Substitutions in a nanobody against cytochrome c6

A methionine, flexible and hydrophobic, lies in a loop just beyond a short helical stretch of cytochrome c6 from Methylotuvimicrobium, and around it sat the site of a designed nanobody. Every structure and verdict here came from computed predictions of the interface, not from measured affinities.

Target sequence: MSKSLKIALFSALSLTAVGVAQANDVFNKNCVACHAGGKNVMNPDKTLSSESLEKNGVNSLDAIKKLVSEGKSPMPGFASTLSKEEIESVSAYVLEQAKKGW

Starting nanobody: QVQLQESGGGLVQAGGSLRLSCAASGRSISDLNMGWFRKAPGKEREFVAAILPDNGRIYYADSVKGRFAFSRDNAKNTVYLQMNSLKPEDTAVYYCVAWLVVTAGENVLEIEEYWGQGTQVTVSS

Backbone model:
């Protein structure tokens, strides 16, 4: 049985988005297979929605950076494969997308 | 269209082994994220293992790490789950799942998800 999901597009009107493009690139290369649309394929109860982030105590930039850096099985840690700047960028992207509802 | 057919389930005593197979058709598994999930009576469906095509990285749930091994054979378009040191709590229907993220540039357009029919694994004590 196949299911199609509609994913909200970025709705910020065309303005300077260089930093956003960079955050999207890190997410698309490293995270999207499991977290597209703010989902969590490997743990469907712990999504990246604002509600889920708050419920699980990971609703701040520092908390997300720590989680991305260290991982939490089955999610790998990225401290050895991403720079600190990349980790901060993708963590900020996750928070911003959560605020928008993905 | 992707269709998935599991096989290899059955009844086994605790400590035993089984190998599950999942044959895919419609697309090459080299282009798909592939995984195994399981559903035990009275429990939520849970993740067991997955492989991503980008780097061949394999992920395991903590409860099965070290006991289960996920592999693929691209020529046969089939993935496998070797289950060793089986425990009664491994008793469940095991589902093969394939998914892919459809994009246009930076935008995610949709997530396509395909499920097999499931195969029963029963581990007796």

Both chains are numbered sequentially, without an antibody scheme. At the outset, the nanobody's Phe47 and Tyr59 lay against that methionine, the target's Met42, while its Trp99 hydrogen-bonded to the backbone of target Ala33. Each round altered the best design so far, called the template. Substitutions are always in the nanobody, and the residues they touch are the target's.

The first round changed aspartate 54 to phenylalanine in CDR2 and isoleucine 111 to alanine in CDR3. Asp54 had no steady partner, and Ile111 rested on Ala36. The pair was predicted to improve binding and entered the template. In a shifted pose, Phe54 covered Lys29, Asn30 and Ala33, while Ala111 grazed Ala36 and Lys39. Burial of the ring may have helped, though neither substitution was tested alone.

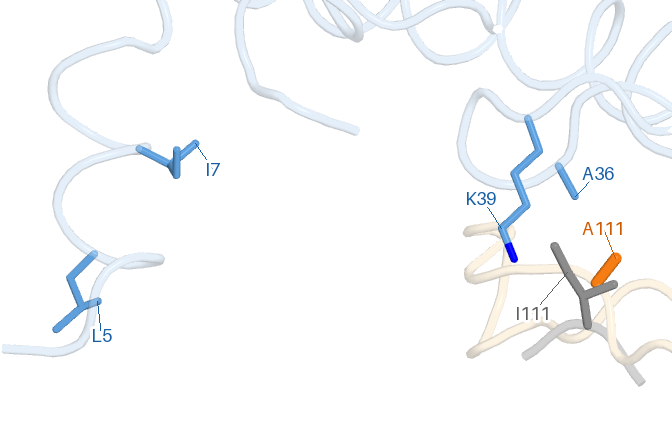
Isoleucine 111 to alanine near target Ala36 and Lys39, with the old side chain gray, the new one orange and target residues blue. These views use one predicted model apiece and draw its polar contacts as dashes; only those that persist from model to model count as bonds in the text.

Next came leucine 52 to valine and valine 101 to leucine. Leu52 now lay on Met42, and Val101, in CDR3, on Val32 and Ala36. Together they were predicted to be harmful. Val52 met Ala33 instead of Met42, and Leu101 kept only Val32, suggesting a poorer fit at one or both positions.

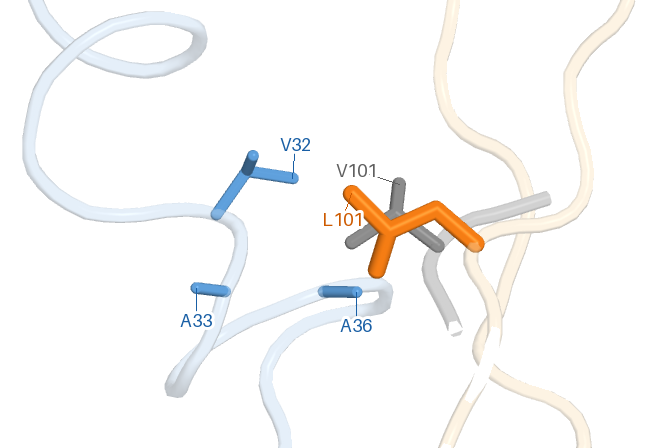
Valine 101 to leucine, with target Val32, Ala33 and Ala36.

Round three changed leucine 109 to phenylalanine, at a CDR3 position that only brushed Gly37. This was predicted to boost binding and was kept. Phe109 settled on Val32, and its backbone hydrogen-bonded to that of Gly37. The broader hydrophobic side chain probably helped seat the loop.

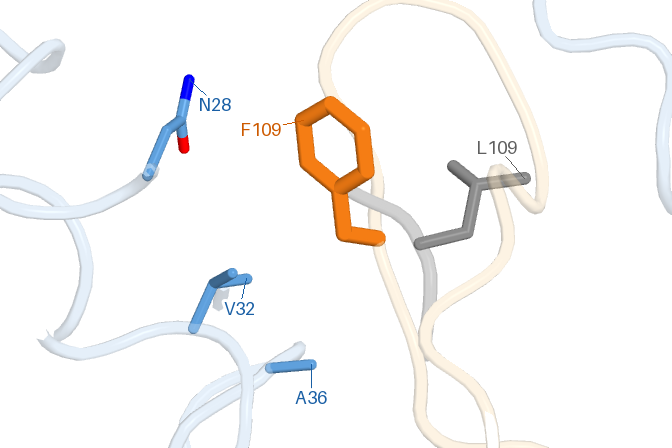
Leucine 109 to phenylalanine, with target Asn28, Val32 and Ala36.

Leucine 52 to phenylalanine was then paired with tyrosine 59 to phenylalanine. Both CDR2 residues touched Met42, and Tyr59 also touched Pro76. The variant was predicted to impair binding severely, and no reliable pose emerged. Crowding at 52 or the missing hydroxyl at 59 could have been responsible.

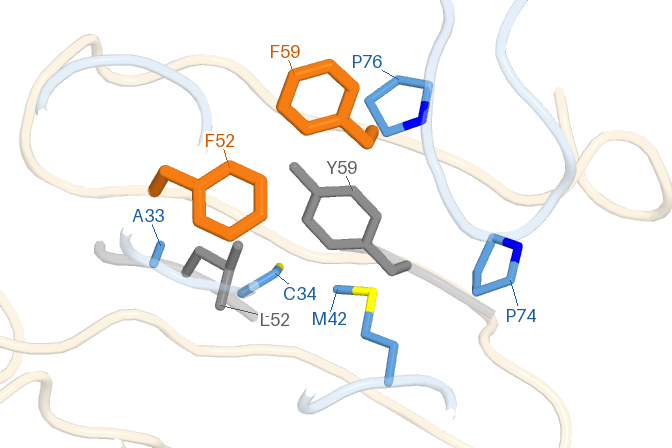
Leucine 52 and tyrosine 59 to phenylalanine, with target Met42, Pro74 and Pro76.

Valine 102 to aspartate altered a CDR3 residue with no lasting target contact. It was predicted to diminish binding. Asp102 found no partner either, so the contacts left the result unexplained.

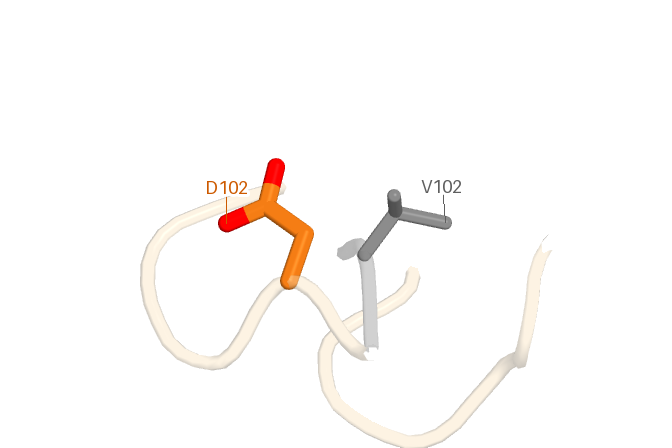
Valine 102 to aspartate, with no target residue close enough to draw.

In round six, alanine 50 to valine enlarged a CDR2 residue at the edge of Met42. The substitution was predicted to be very harmful. The complex could not be placed with confidence, perhaps because a branched side chain had no room there.

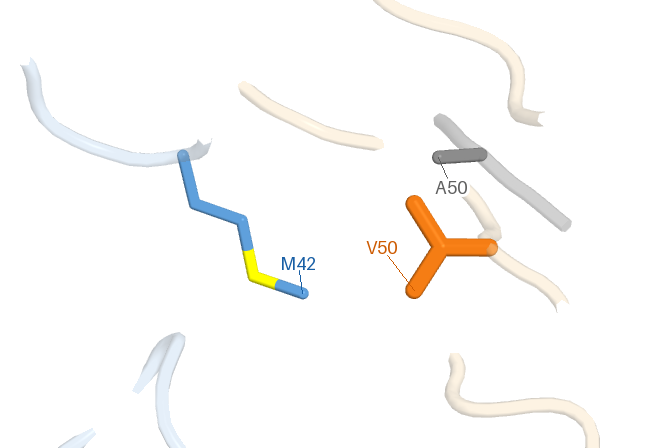
Alanine 50 to valine, with target Met42.

Asparagine 107 to tyrosine followed, at a CDR3 position then without a steady contact. It was predicted to impair binding. The pose moved, Tyr107 reached Ile7, and the nanobody's Val108 met Val32, but the backbone bond from Phe109 to Gly37 disappeared. The ring may have drawn the loop out of position.

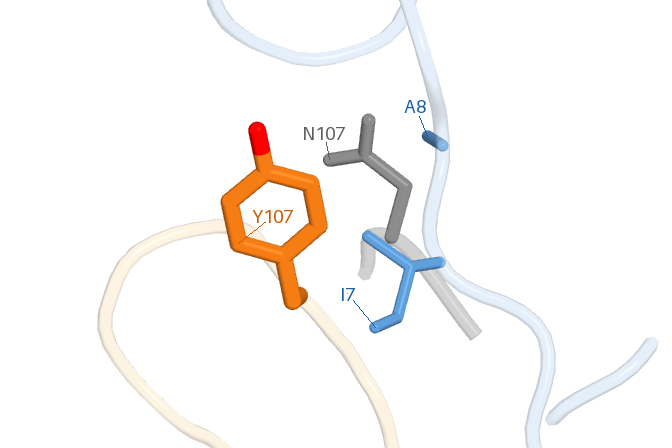
Asparagine 107 to tyrosine, with target Ile7 and Ala8.

Arginine 57 to serine shortened a CDR2 side chain that leaned on Pro76. This was predicted to be harmful. Ser57 made no steady contact, and elsewhere the nanobody's Leu52 left Met42 and its Phe54 left Asn30, as though the long side chain had supported its neighbours.

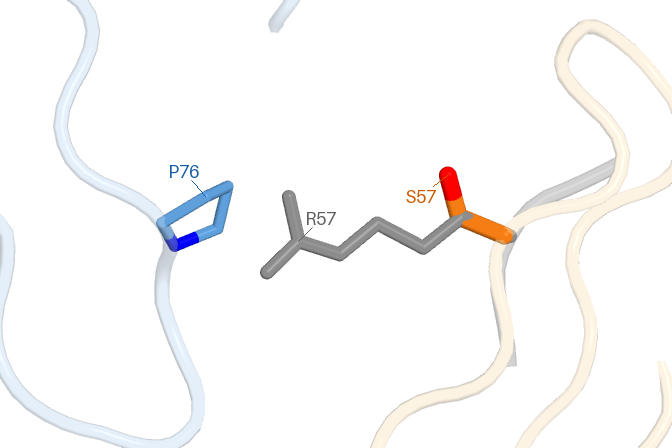
Arginine 57 to serine, with target Pro76.

Round nine tried leucine 52 to proline, again replacing a partner of Met42. Binding was predicted to diminish sharply, and the model gave no dependable pose. Proline lacks both leucine's reach and a backbone NH, so it may have disturbed the packing or the shape of CDR2.

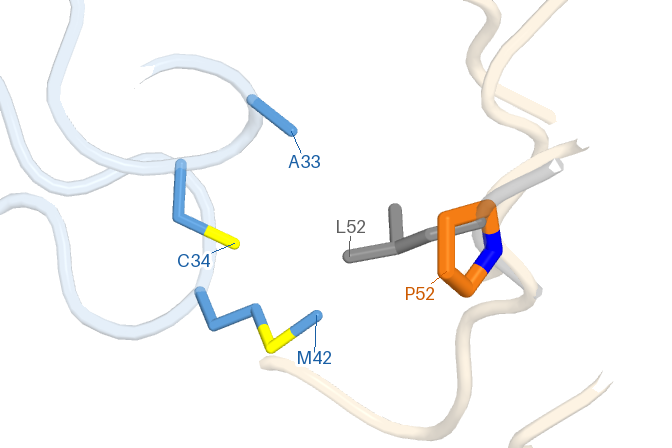
Leucine 52 to proline, with target Ala33, Cys34 and Met42.

Alanine 111 to phenylalanine revisited a residue that scarcely reached Ala36. Predicted to be helpful, it joined the template. The ring lay against Ala33, Cys34, His35, Ala36, Lys39 and Val41, and the nanobody's Asn107 gained a contact with Ala23. Phe111 apparently filled a hollow between helix and loop that alanine had left empty.

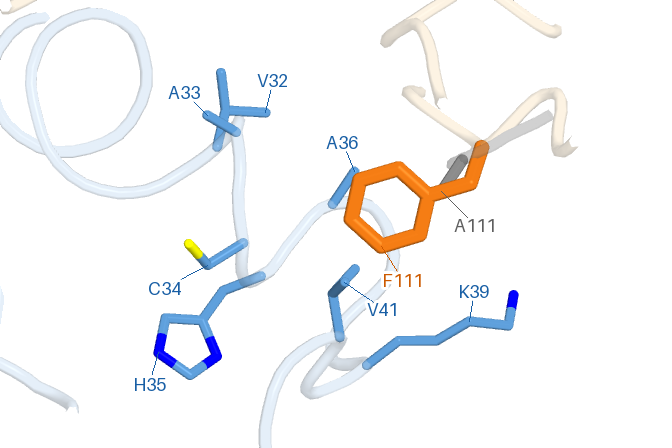
Alanine 111 to phenylalanine, with target Val32 through Ala36, Lys39 and Val41.

The next round combined phenylalanine 54 to aspartate with tyrosine 59 to arginine. Phe54 had covered Asn30 and Ala33, and Tyr59 had spanned Met42 and Pro76. The combination was predicted to impair binding greatly. Asp54 had no steady partner, Arg59 held only Met42, and the nanobody's Arg57 also lost Pro76. Trading rings for charges probably cost nonpolar packing, in shares that could not be separated.

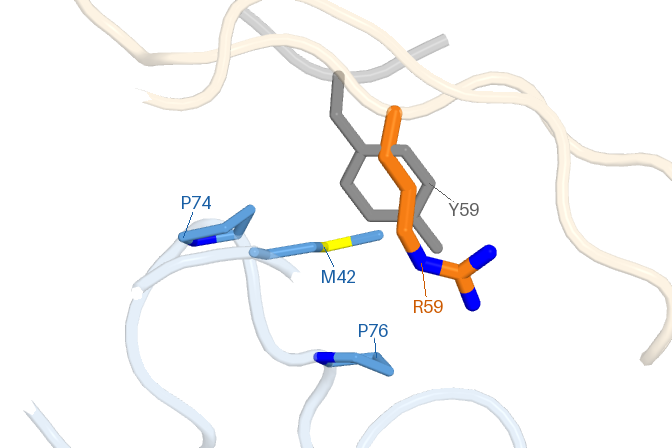
Tyrosine 59 to arginine, with target Met42, Pro74 and Pro76.

Arginine 57 to methionine again replaced the residue on Pro76. It was predicted to be harmless but no improvement, and the template stood. Met57 did not hold Pro76, and the nanobody's Phe37 slipped off Val41. Taken with serine, this suggested that length mattered more at 57 than charge or the proline contact.

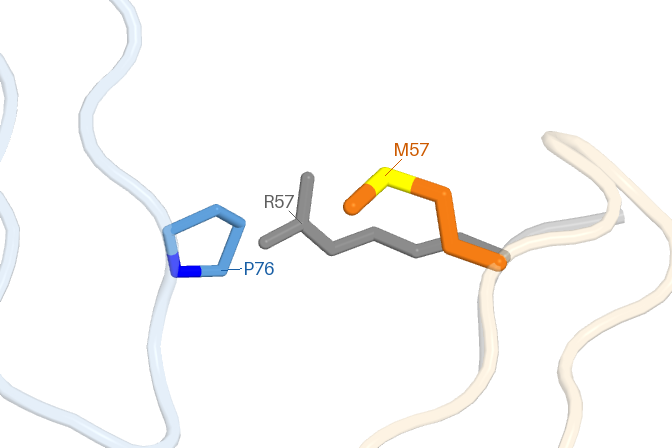
Arginine 57 to methionine, with target Pro76.

Round thirteen made two substitutions, asparagine 107 to phenylalanine and phenylalanine 111 to methionine. Asn107 by now touched Ala23 and hydrogen-bonded to the backbone of Ala21, while Phe111 lay between the helix and Val41. They were predicted to diminish binding. Phe107 had no steady partner, Met111 kept the ring's contacts except Ala33, and the nanobody's Lys65 lost its bond to Ser73. Either substitution might have loosened the fit.

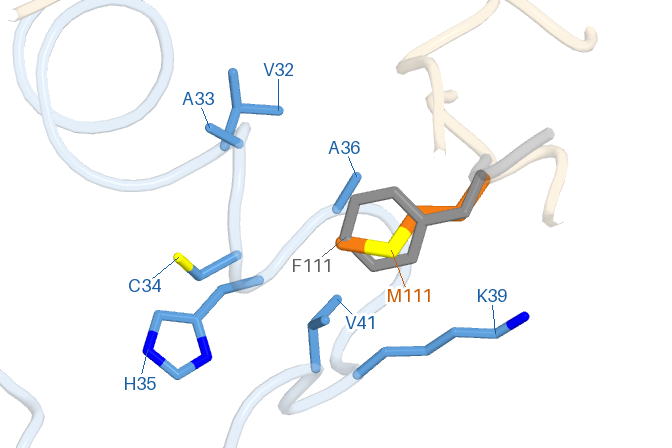
Phenylalanine 111 to methionine, with target Val32 through Ala36, Lys39 and Val41.

In CDR1, asparagine 33 to glutamate changed a residue that skimmed the target's Ala33. This was predicted to be highly harmful, leaving the pose uncertain. A charge beside that nonpolar surface may have been costly to bury.

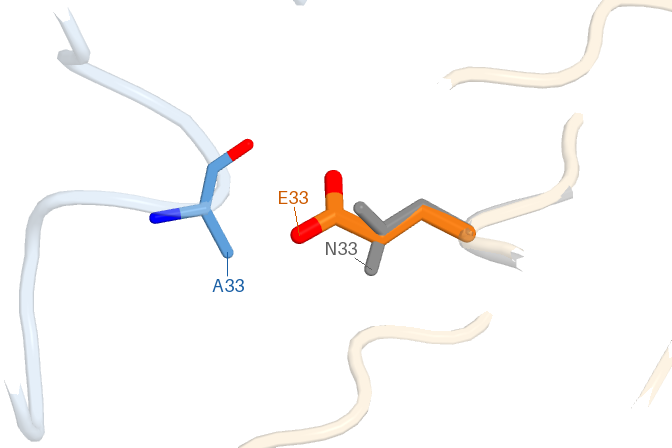
Asparagine 33 to glutamate, with target Ala33.

Glutamate 110 to alanine trimmed a CDR3 residue in marginal contact with Ala36. It was predicted to impair binding. Ala110 had no steady contact, and although the nanobody's Gly105 gained a hydrogen bond to Asn28, its Phe109 came off Asn28 and Val32 and its Asn107 off Ala23. The glutamate may have helped hold the loop's shape.

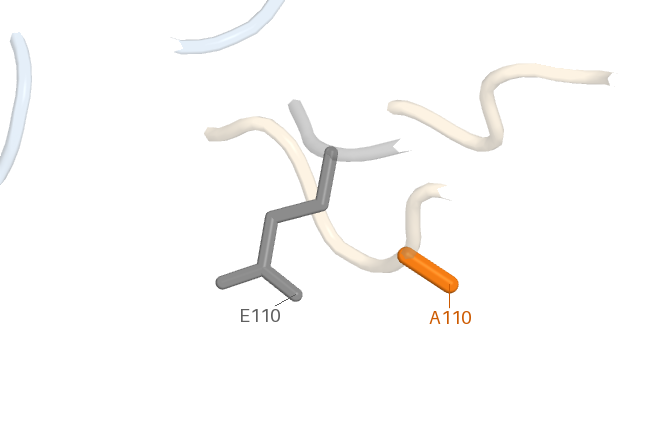
Glutamate 110 to alanine, with no target residue within drawing range.

Alanine 50 to leucine returned to the position bordering Met42. Binding was predicted to diminish steeply. Leu50 did reach Met42, but the nanobody's Leu52 moved from there to Ala33, its Phe111 lost His35, and its Lys65 lost Ser73. As with valine, added bulk seemed to crowd the interface.

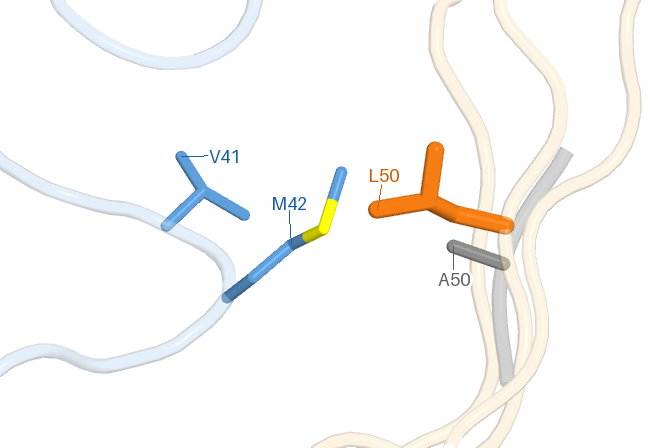
Alanine 50 to leucine, with target Val41 and Met42.

Phenylalanine 54 to glutamine was tried with tryptophan 99 to valine. Phe54 lay on Asn30 and Ala33, while Trp99, in CDR3, rested on Val41 and bonded to the Ala33 backbone. The pair was predicted to be severely harmful, with no trustworthy pose. Valine could not supply the indole's hydrogen bond, but the loss of either ring may have been decisive.

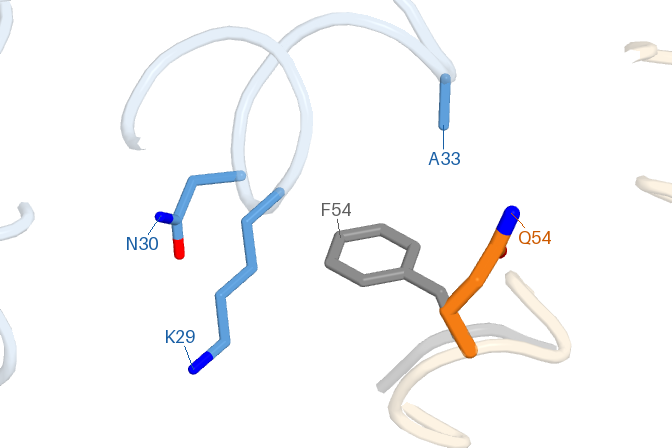
Phenylalanine 54 to glutamine, with target Lys29, Asn30 and Ala33.

Round eighteen joined asparagine 33 to arginine with tyrosine 59 to methionine, replacing a light touch on the target's Ala33 and a ring on Met42 and Pro76. This was predicted to impair binding drastically, and the pose could not be settled. A long, charged residue at 33 may have fitted badly, as glutamate seemed to, though losing Tyr59 could also have contributed.

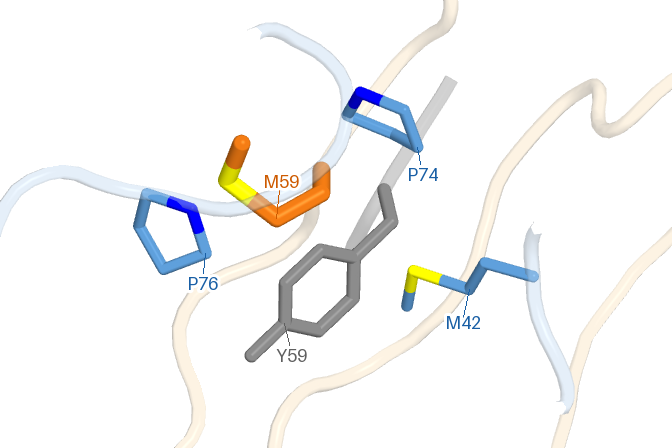
Tyrosine 59 to methionine, with target Met42, Pro74 and Pro76.

The best design was the template from round ten, with phenylalanine at 54, 109 and 111. It was predicted to bind far better than the start, although its modelled interface was only moderately confident.

Final nanobody: QVQLQESGGGLVQAGGSLRLSCAASGRSISDLNMGWFRKAPGKEREFVAAILPFNGRIYYADSVKGRFAFSRDNAKNTVYLQMNSLKPEDTAVYYCVAWLVVTAGENVFEFEEYWGQGTQVTVSS

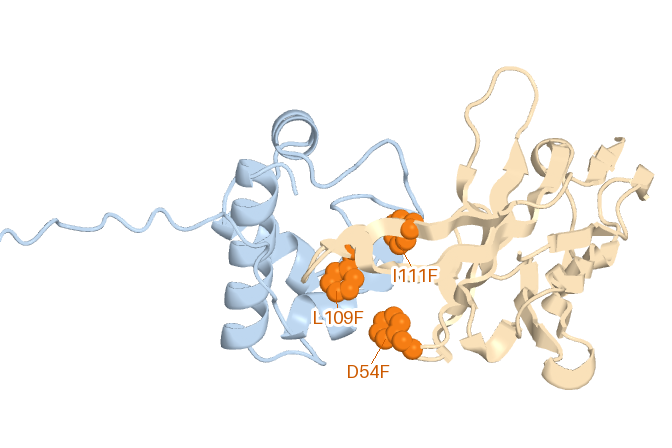
The final complex, with the target pale blue, the nanobody pale orange and side chains that differ from the start as orange spheres.

The predictions favored aromatic rings along the target's helical stretch. The clearest cases were the nanobody's Phe111, between the helix and Val41, and Phe109, on Asn28 and Val32. Support for Phe54, on Asn30 and Ala33, came only from paired substitutions, as did support for keeping Trp99, Val101 and Tyr59. Around the target's Met42, the predictions preferred leucine at nanobody position 52 and a small alanine at 50, with a long side chain nearby at 57. The nanobody's framework added Phe37 on Val41, Phe47 on Met42 and Pro74, and hydrogen bonds from Asp62 and Lys65 to Ser73, none of them tested by substitution.

The predictions disfavored bulk at nanobody position 50, valine or proline at 52, charge at 33 and 102, rings at 107, and shortening Arg57 or Glu110. Added hydrophobic surface was favored where the target seemed to have room for it and the neighbouring contacts stayed in place.